Engineer: The target is the IIB component of the N,N'-diacetylchitobiose-specific phosphotransferase enzyme, from the Terrabacteria group.

Target sequence: MHIVLCCNQGMSTSMLVKKMREAAAKNGVDVQIDAYPISEIEEKAPDAAVILLGPQVRFELNRVKGLFPNIPVESINPQDYGLVRGENVLNHAIELAGK

Starting minibinder: MVIMLVDLDKKNGRYSVEVTVFDDEPDYYGPFYDQKIFSSKSLEEILEYGKRSIRRWKRIAKNIGPLEIFLIVQVDDEDLEKVKKELEKVAEEN

Structure prediction before any mutation:
Amino acid sequence: MHIVLCCNQGMSTSMLVKKMREAAAKNGVDVQIDAYPISEIEEKAPDAAVILLGPQVRFELNRVKGLFPNIPVESINPQDYGLVRGENVLNHAIELAGK
Amino acid sequence: MVIMLVDLDKKNGRYSVEVTVFDDEPDYYGPFYDQKIFSSKSLEEILEYGKRSIRRWKRIAKNIGPLEIFLIVQVDDEDLEKVKKELEKVAEEN
């Protein structure tokens, strides 16, 4: 399954994605995890099973839900983002995708 | 609660710090209290900007509610501990 994270332009979520990929490997979960700037989300996320918004773009939530009405879209818990809790974010993304 | 994210990174020989301050109420997606980005080739300028922002928001948030500050630092390994310690010191000041 494809998990897409959305960030703002100019800053990176690469550390969170790295931690999520490490948790997926540790738990034997077959996922593709990518992060894209908000400006690219319409092009890059049509195949996503779930879209997660970084806190820096959380105000875009309703717009992104409108672009992808059949894909679960949520903002990332600010504590999980700030503490780089990759396993928590991964597990929540999988739960959302399975709904 | 008021959340302050301080994102500091180095990319292509330049440092950037992005400060995002918002209300962490469930289902609140209104405007940020603050969102700014500053870039420089000078790490010292970026650190000073980050420190000033933290000090300012510690004062302002006293009129709003409890403040939680998260520091996300992605710089070369040789600078990482210095940058984290300097920002943490300011975040923990009274």
């Amino acid at each position: 399954m494809h998990i897409v994270l959305c960030c703002n332009q100019g800053m990176s979520t690469s550390m969170l994605v790295k931690k999520m990929r490490e948790a997926a490997a540790k738990n034997g979960v077959d996922v593709q995890i990518d992060a894209y700037p908000i400006s690219e989300i319409e092009e890059k996320a049509p195949d996503a099973a779930v879209i997660l918004l970084g806190p820096q773009v959380r105000f875009e939530l309703n717009r992104v839900k409108g672009l992808f009405p059949n894909i679960p879209v949520e903002s990332i818990n600010p504590q999980d983002y700030g503490l780089v809790r990759g396993e928590n974010v991964l597990n929540h993304a999988i739960e959302l995708a399975g709904k | 609660m008021v959340i302050m994210l301080v994102d500091l990174d180095k990319k292509n020989g330049r440092y950037s710090v992005e400060v995002t301050v918002f209300d962490d109420e469930p289902d609140y997606y209104g405007p940020f209290y603050d969102q700014k980005i500053f870039s420089s080739k000078s790490l010292e300028e970026i650190l000073e900007y980050g420190k000033r922002s933290i000090r300012r928001w510690k004062r302002i948030a006293k009129n709003i509610g409890p403040l939680e500050i998260f520091l996300i630092v992605q710089v070369d390994d040789e600078d990482l501990e210095k940058v984290k310690k300097e920002l943490e010191k300011v975040a923990e000041e009274n």

Analyst: All structures and binding outcomes here are computed, not measured.

Engineer: Would I3Q with D24A compromise the binder's hold on the target?

Analyst: Yes, that is the prediction, so the starting design remains the parent. Binder Ile3 only grazes target Pro78, while Asp24 forms a salt bridge with target Arg58 that alanine cannot make. That loss may matter, but the mutant has no reliable pose to confirm it.

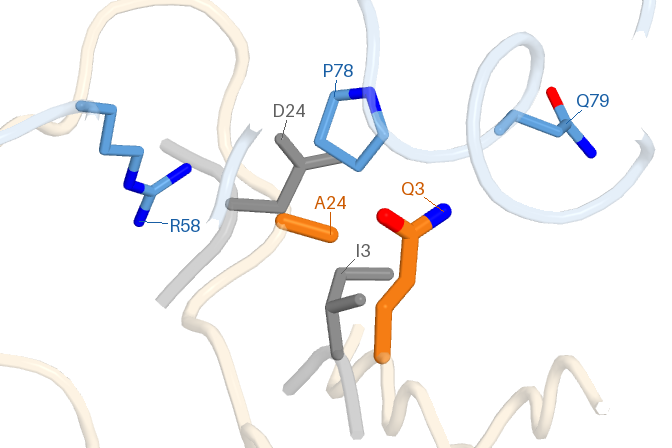
D24A and I3Q near target Arg58, Pro78 and Gln79, with old side chains gray, new ones orange and target residues blue. Only one of the repeated predictions is pictured each time, with dashes for its possible hydrogen bonds; some don't hold up in repeat predictions, and the text doesn't count them.

Engineer: Does I3M with D7K make this a weaker binder?

Analyst: Yes, it is predicted to be weaker, and its placement is uncertain. Binder Asp7 lies against target Met11 and hydrogen-bonds to target Gln56. A long, positive lysine may suit that spot poorly, though I3M could contribute.

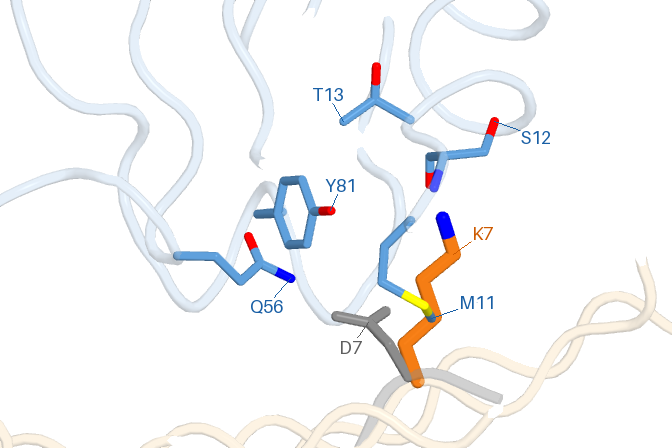
D7K laid onto the parent's pose, near target Met11, Gln56 and Tyr81.

Engineer: Is D9N with I37Y an improvement over the parent?

Analyst: No, it is a predicted step backward. Binder Asp9 and Ile37 both rest on target Met11. Losing the charge or adding a bulky ring could disturb that fit, but the mutant cannot be placed with confidence.

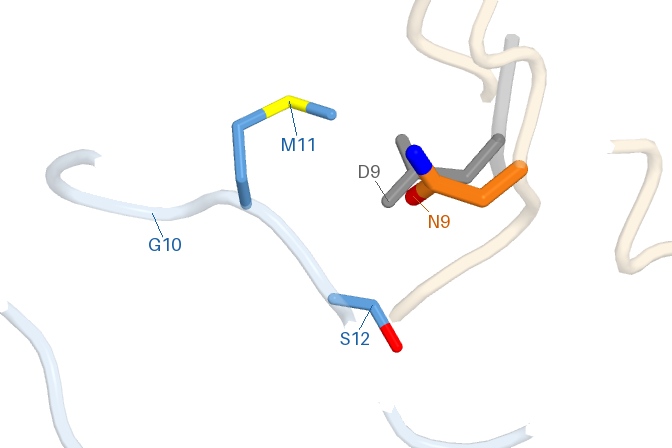
D9N beside target Gly10, Met11 and Ser12.

Engineer: What happens to binding with D7E?

Analyst: It likely goes up, and this becomes the parent. Binder Glu7 keeps the hydrogen bond to target Gln56 and now also bonds to and leans on target Tyr81. Its extra methylene apparently supplies useful reach. The gain comes despite binder Asp24 losing its salt bridge.

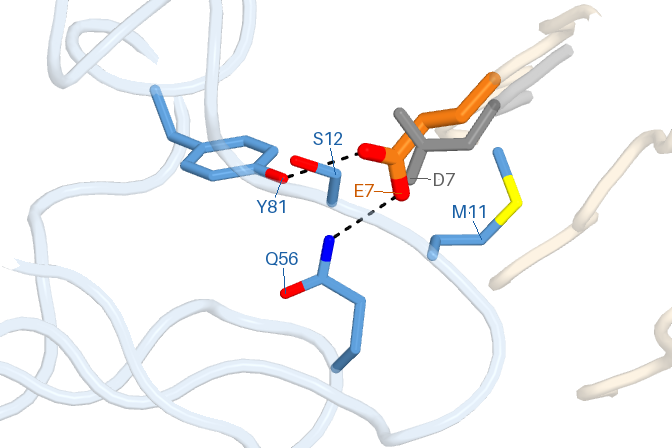
D7E among target Met11, Ser12, Gln56 and Tyr81.

Engineer: Is binding lower or higher after Q35N with Q74N?

Analyst: Neither; the prediction is essentially the same, so the parent stays. Shortening binder residue 35 loses a hydrogen bond to the target's Gln56 backbone, while binder Asn74 still reaches target Ser14 and Met15. The lost bond seems dispensable here.

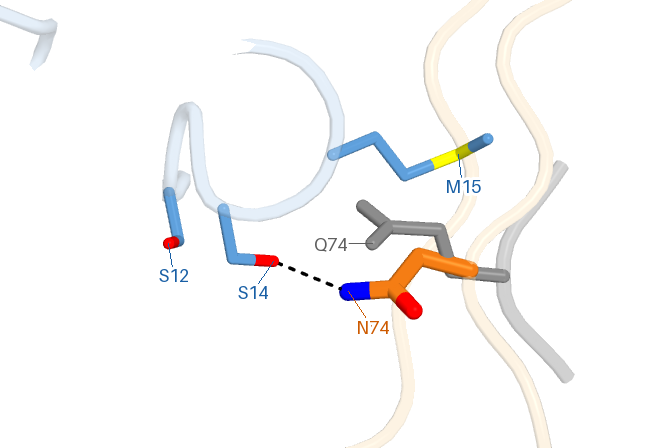
Q74N near target Ser12, Ser14 and Met15.

Engineer: Does E7D with F70V weaken binding?

Analyst: Yes, predicted binding falls sharply, leaving no dependable pose. E7D undoes the earlier gain, and valine removes the binder ring that covers target Gln79, Gly82 and Leu83. Both plausibly contribute.

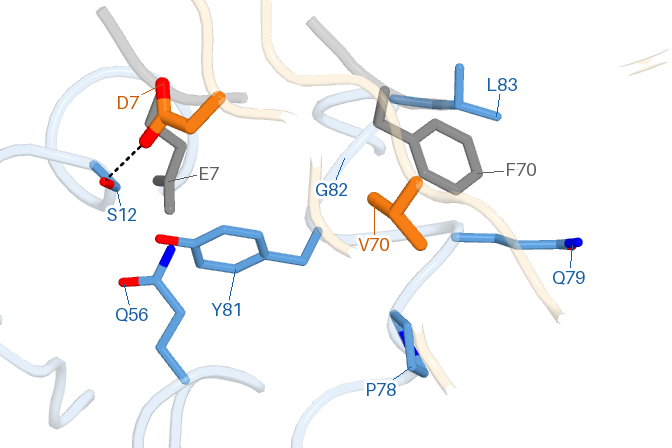
F70V and E7D near target Gln56, Gln79, Tyr81, Gly82 and Leu83.

Engineer: Would I72L compromise the hold?

Analyst: Unlikely; the modelled hold stays about the same, and we keep isoleucine. Leucine retains target Tyr81 and trades target Met15 for Ser12 and Gly82. A branched hydrophobic side chain of the same size seems to serve equally well.

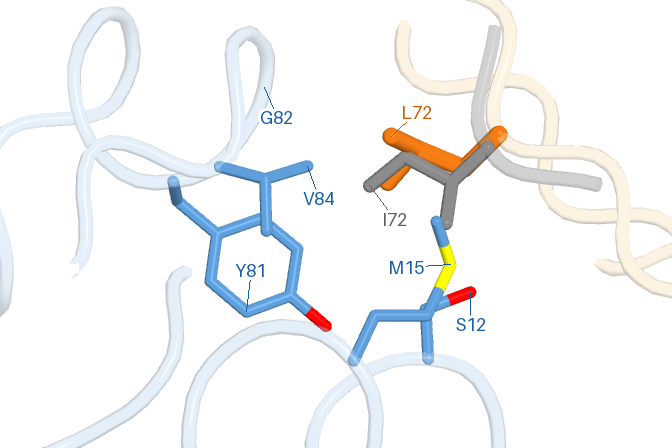
I72L among target Ser12, Met15, Tyr81 and Gly82.

Engineer: Can you tell me whether G30V with F32P makes a weaker binder?

Analyst: It is predicted to be stronger, in fact, and both changes carry forward. Binder Phe32 touches target Gln56, Arg58 and Phe59; proline keeps only Phe59. Nearby, binder Tyr28 gains contact with target Leu61, and binder Tyr29 hydrogen-bonds to target Asn62. Both changes restrict the backbone and may settle this loop.

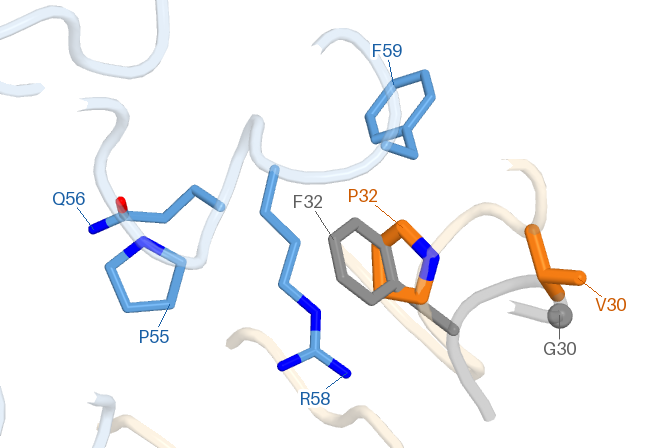
F32P and G30V near target Gln56, Arg58 and Phe59.

Engineer: Is E18S with V73Y an improvement over the parent?

Analyst: Yes, a predicted improvement, and the new parent. Serine gives up the hydrogen bond from binder Glu18 to target Asn8, but tyrosine lies against target Met15, which valine hardly reaches. Binder Asp24 and Asp76 gain salt bridges with target Arg58 and Lys18, respectively. These additions may outweigh the losses, though neither change is isolated.

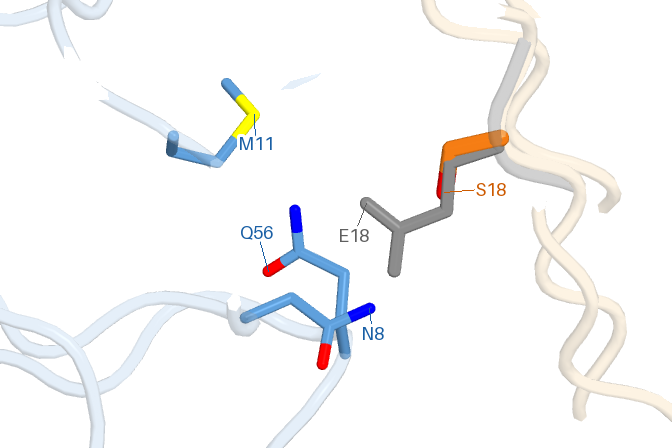
E18S near target Asn8, Met11 and Gln56.

Engineer: What happens to binding with V30G?

Analyst: It likely stays put, and the parent keeps Val30. Either residue only skims target Phe59, though neighbouring loop contacts shuffle. This suggests that the proline accounts for the earlier loop gain.

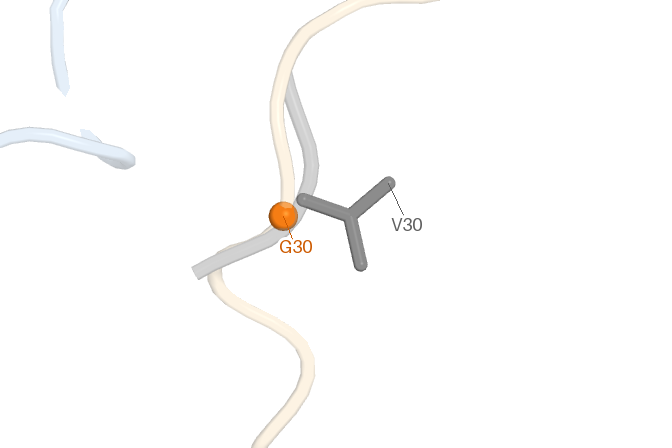
V30G, with no target residue close enough to draw.

Engineer: Is binding lower or higher after I72M?

Analyst: Much lower, by prediction. Methionine keeps target Tyr81 and Gly82 but loses Val84. Binder Tyr73 also leaves target Met15, and binder Asp76 loses its salt bridge. Since leucine is tolerated in an earlier parent, the longer, unbranched chain may be unsettling this strand.

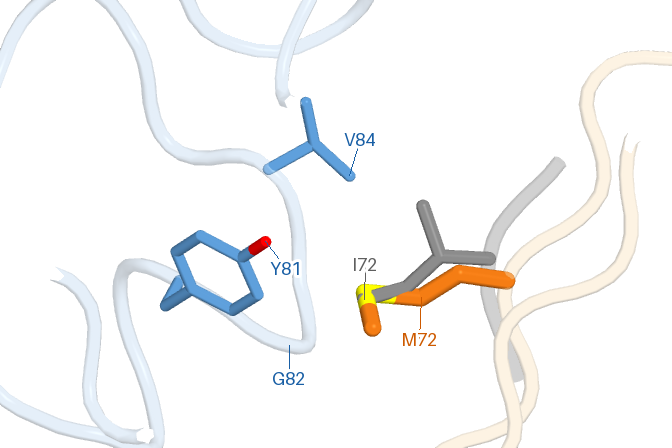
I72M beside target Tyr81, Gly82 and Val84.

Engineer: Does E68D with F70N weaken binding?

Analyst: Yes, the computed loss is large. The shorter binder Asp68 misses the hydrogen bond to target Gln79, and small, polar Asn70 abandons target Gln79, Gly82 and Leu83. Glycine leaves its backbone accessible to a flat ring, which may explain why phenylalanine suits this patch.

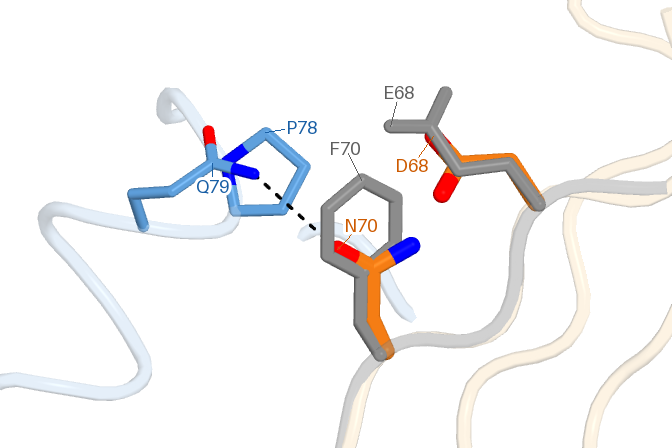
F70N and E68D near target Pro78 and Gln79, with the parent laid onto the new pose.

Engineer: Would D24N with Y73F compromise the hold?

Analyst: Yes, a looser hold is expected. Neutral binder Asn24 cannot form the salt bridge with target Arg58, and binder Phe73 only brushes target Met15. The bridge to target Lys18 also disappears. Either change could be responsible.

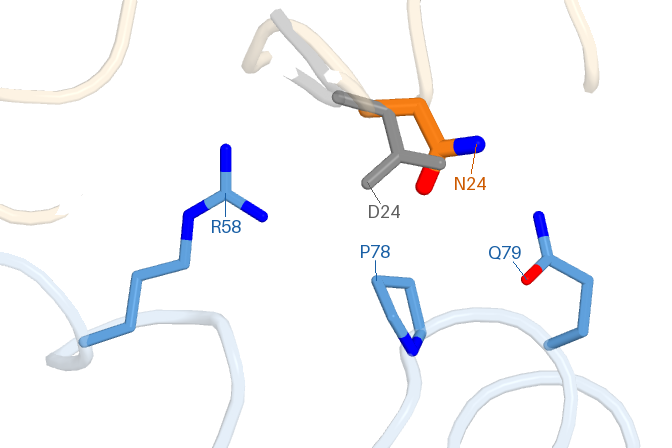
D24N near target Arg58, Pro78 and Gln79.

Engineer: Does Q35E with F70K make this a weaker binder?

Analyst: Yes, far weaker in the prediction, with no trustworthy pose. Glutamate lacks the amide that binder Gln35 offers the target's Gln56 backbone, and lysine replaces the ring beside target Leu83 with a flexible, charged chain. Losing that ring is a plausible cause, though the changes cannot be separated.

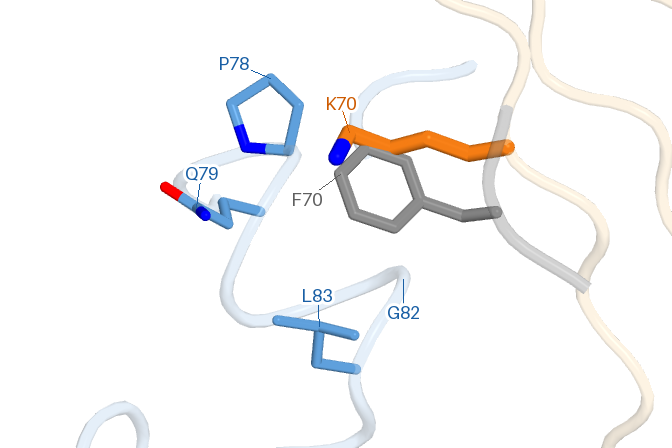
F70K near target Gln79, Gly82 and Leu83.

Engineer: Is F22H an improvement over the parent?

Analyst: No, it is modelled as a step backward. Histidine adds a hydrogen bond to target Arg58 but loses contact with target Pro55, and the salt bridge from binder Asp24 breaks. The target's Pro55 and Pro78 probably prefer the larger, nonpolar ring.

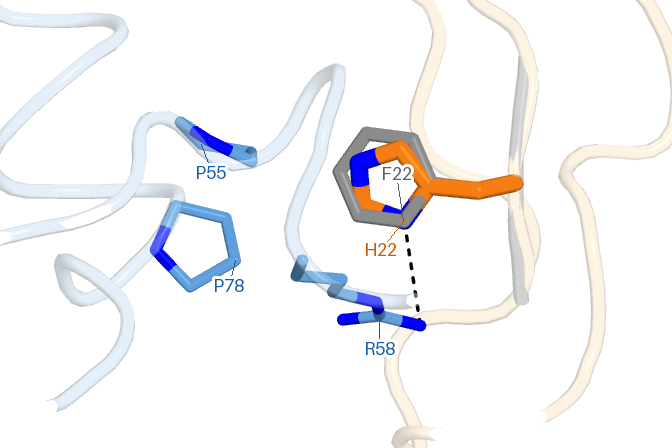
F22H among target Pro55, Arg58 and Pro78.

Engineer: What happens to binding with T20F and Q74M?

Analyst: It likely drops a long way. Binder Phe20 adds contact with target Pro55, but methionine cannot replace the hydrogen bond from binder Gln74 to the target's Met15 backbone. Binder Pro32 and Gln35 lose contacts too. Crowding and the missing amide could both be involved.

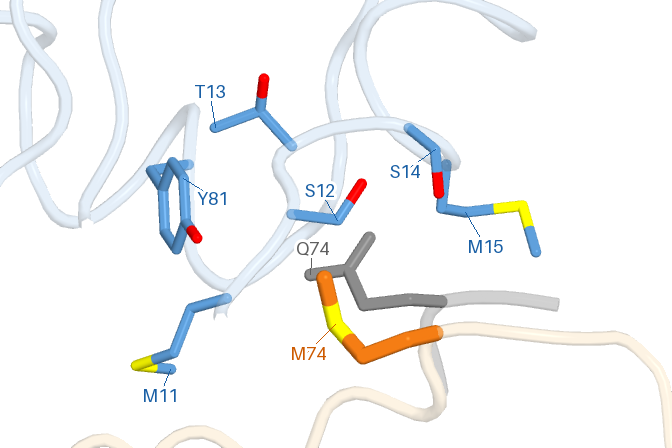
Q74M near target Ser12, Ser14 and Met15.

Engineer: Is binding lower or higher after E7D with F70W?

Analyst: Predicted binding is far lower. Binder Asp7 keeps target Gln56 but falls short of Tyr81. Tryptophan loses target Gly82, and binder Glu68 loses its bond to target Gln79. The bigger ring may fit poorly, but the shorter acid probably carries a cost of its own.

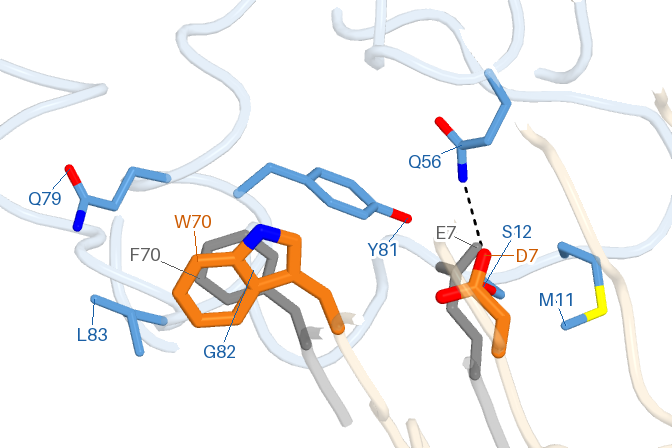
E7D and F70W near target Gln56, Gln79, Tyr81, Gly82 and Leu83.

Engineer: Does D23E with D24Y weaken binding?

Analyst: No, it strengthens predicted binding, and both changes are kept. Binder residue 23 loses its backbone bond to target Arg58, while Tyr24 exchanges the salt bridge for packing against target Arg58 and Pro78. Binder Tyr28 and Tyr29 rearrange around that arginine. Aromatic rings pair well with arginine and proline, which may more than repay the lost charge.

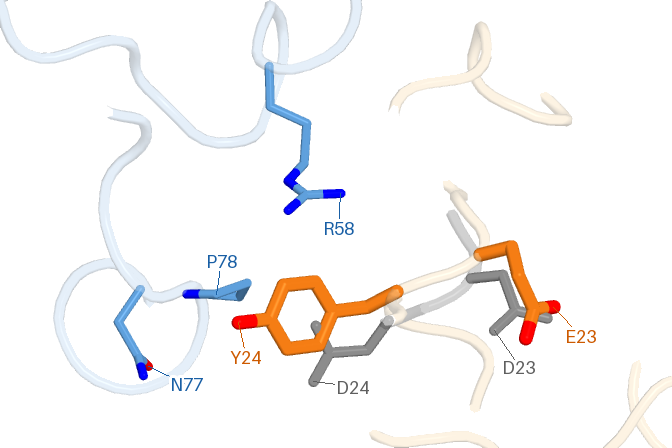
D24Y and D23E near target Arg58, Asn77 and Pro78.

Engineer: Would E25Q with Q74Y compromise the hold?

Analyst: Yes, the modelled hold loosens, so the parent stays. Binder residue 25 scarcely meets target Arg58 either way. Tyrosine keeps a hydrogen bond to target Tyr81 but loses those that binder Gln74 makes to the target backbone at Ser14 and Met15. An amide seems better suited there.

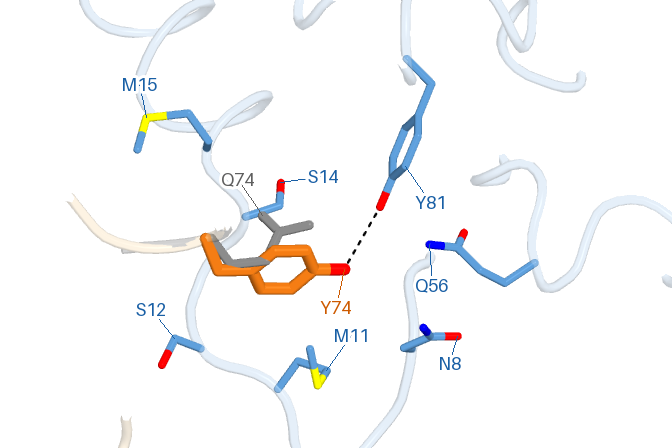
Q74Y among target Met11, Ser12, Ser14, Met15 and Tyr81.

Engineer: Which design is best overall?

Analyst: The one carrying D7E, E18S, D23E, D24Y, G30V, F32P and V73Y. It is predicted to bind far better than the start, with a confidently modelled interface.

Final sequence: MVIMLVELDKKNGRYSVSVTVFEYEPDYYVPPYDQKIFSSKSLEEILEYGKRSIRRWKRIAKNIGPLEIFLIYQVDDEDLEKVKKELEKVAEEN

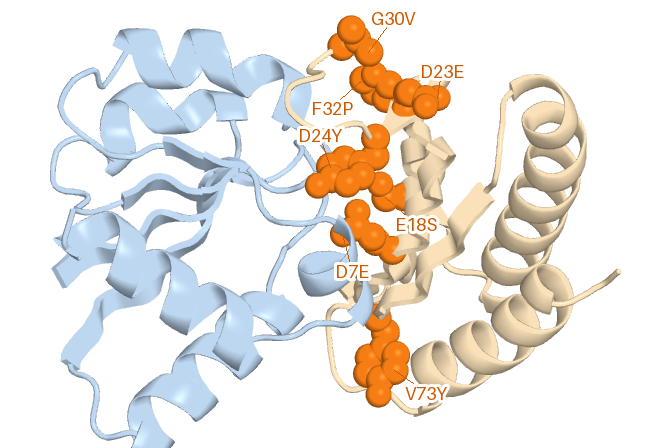
The final complex, with the target pale blue, the binder pale orange and side chains that differ from the start as orange spheres.

Engineer: What does this target want from a binder?

Analyst: The predictions favor polar groups with enough reach: glutamate at binder position 7 for target Gln56 and Tyr81, and an amide at 74 for the region around target Ser14 and Met15.

Around these, they favor closely fitted packing. Binder Phe70 covers target Gln79, Gly82 and Leu83, with isoleucine or leucine at binder position 72 beside target Tyr81. Binder Phe22 and Tyr24 together cover target Pro55, Arg58 and Pro78. Binder Pro32 meets target Phe59, binder Tyr73 meets target Met15, and binder Asp76 adds a salt bridge to target Lys18.

The clearest things to avoid in the binder are aspartate at 7, histidine at 22 and methionine at 72. Replacing Phe70, putting methionine or tyrosine at 74, or putting alanine or asparagine at 24 also looks unfavorable, although that evidence comes only from paired changes.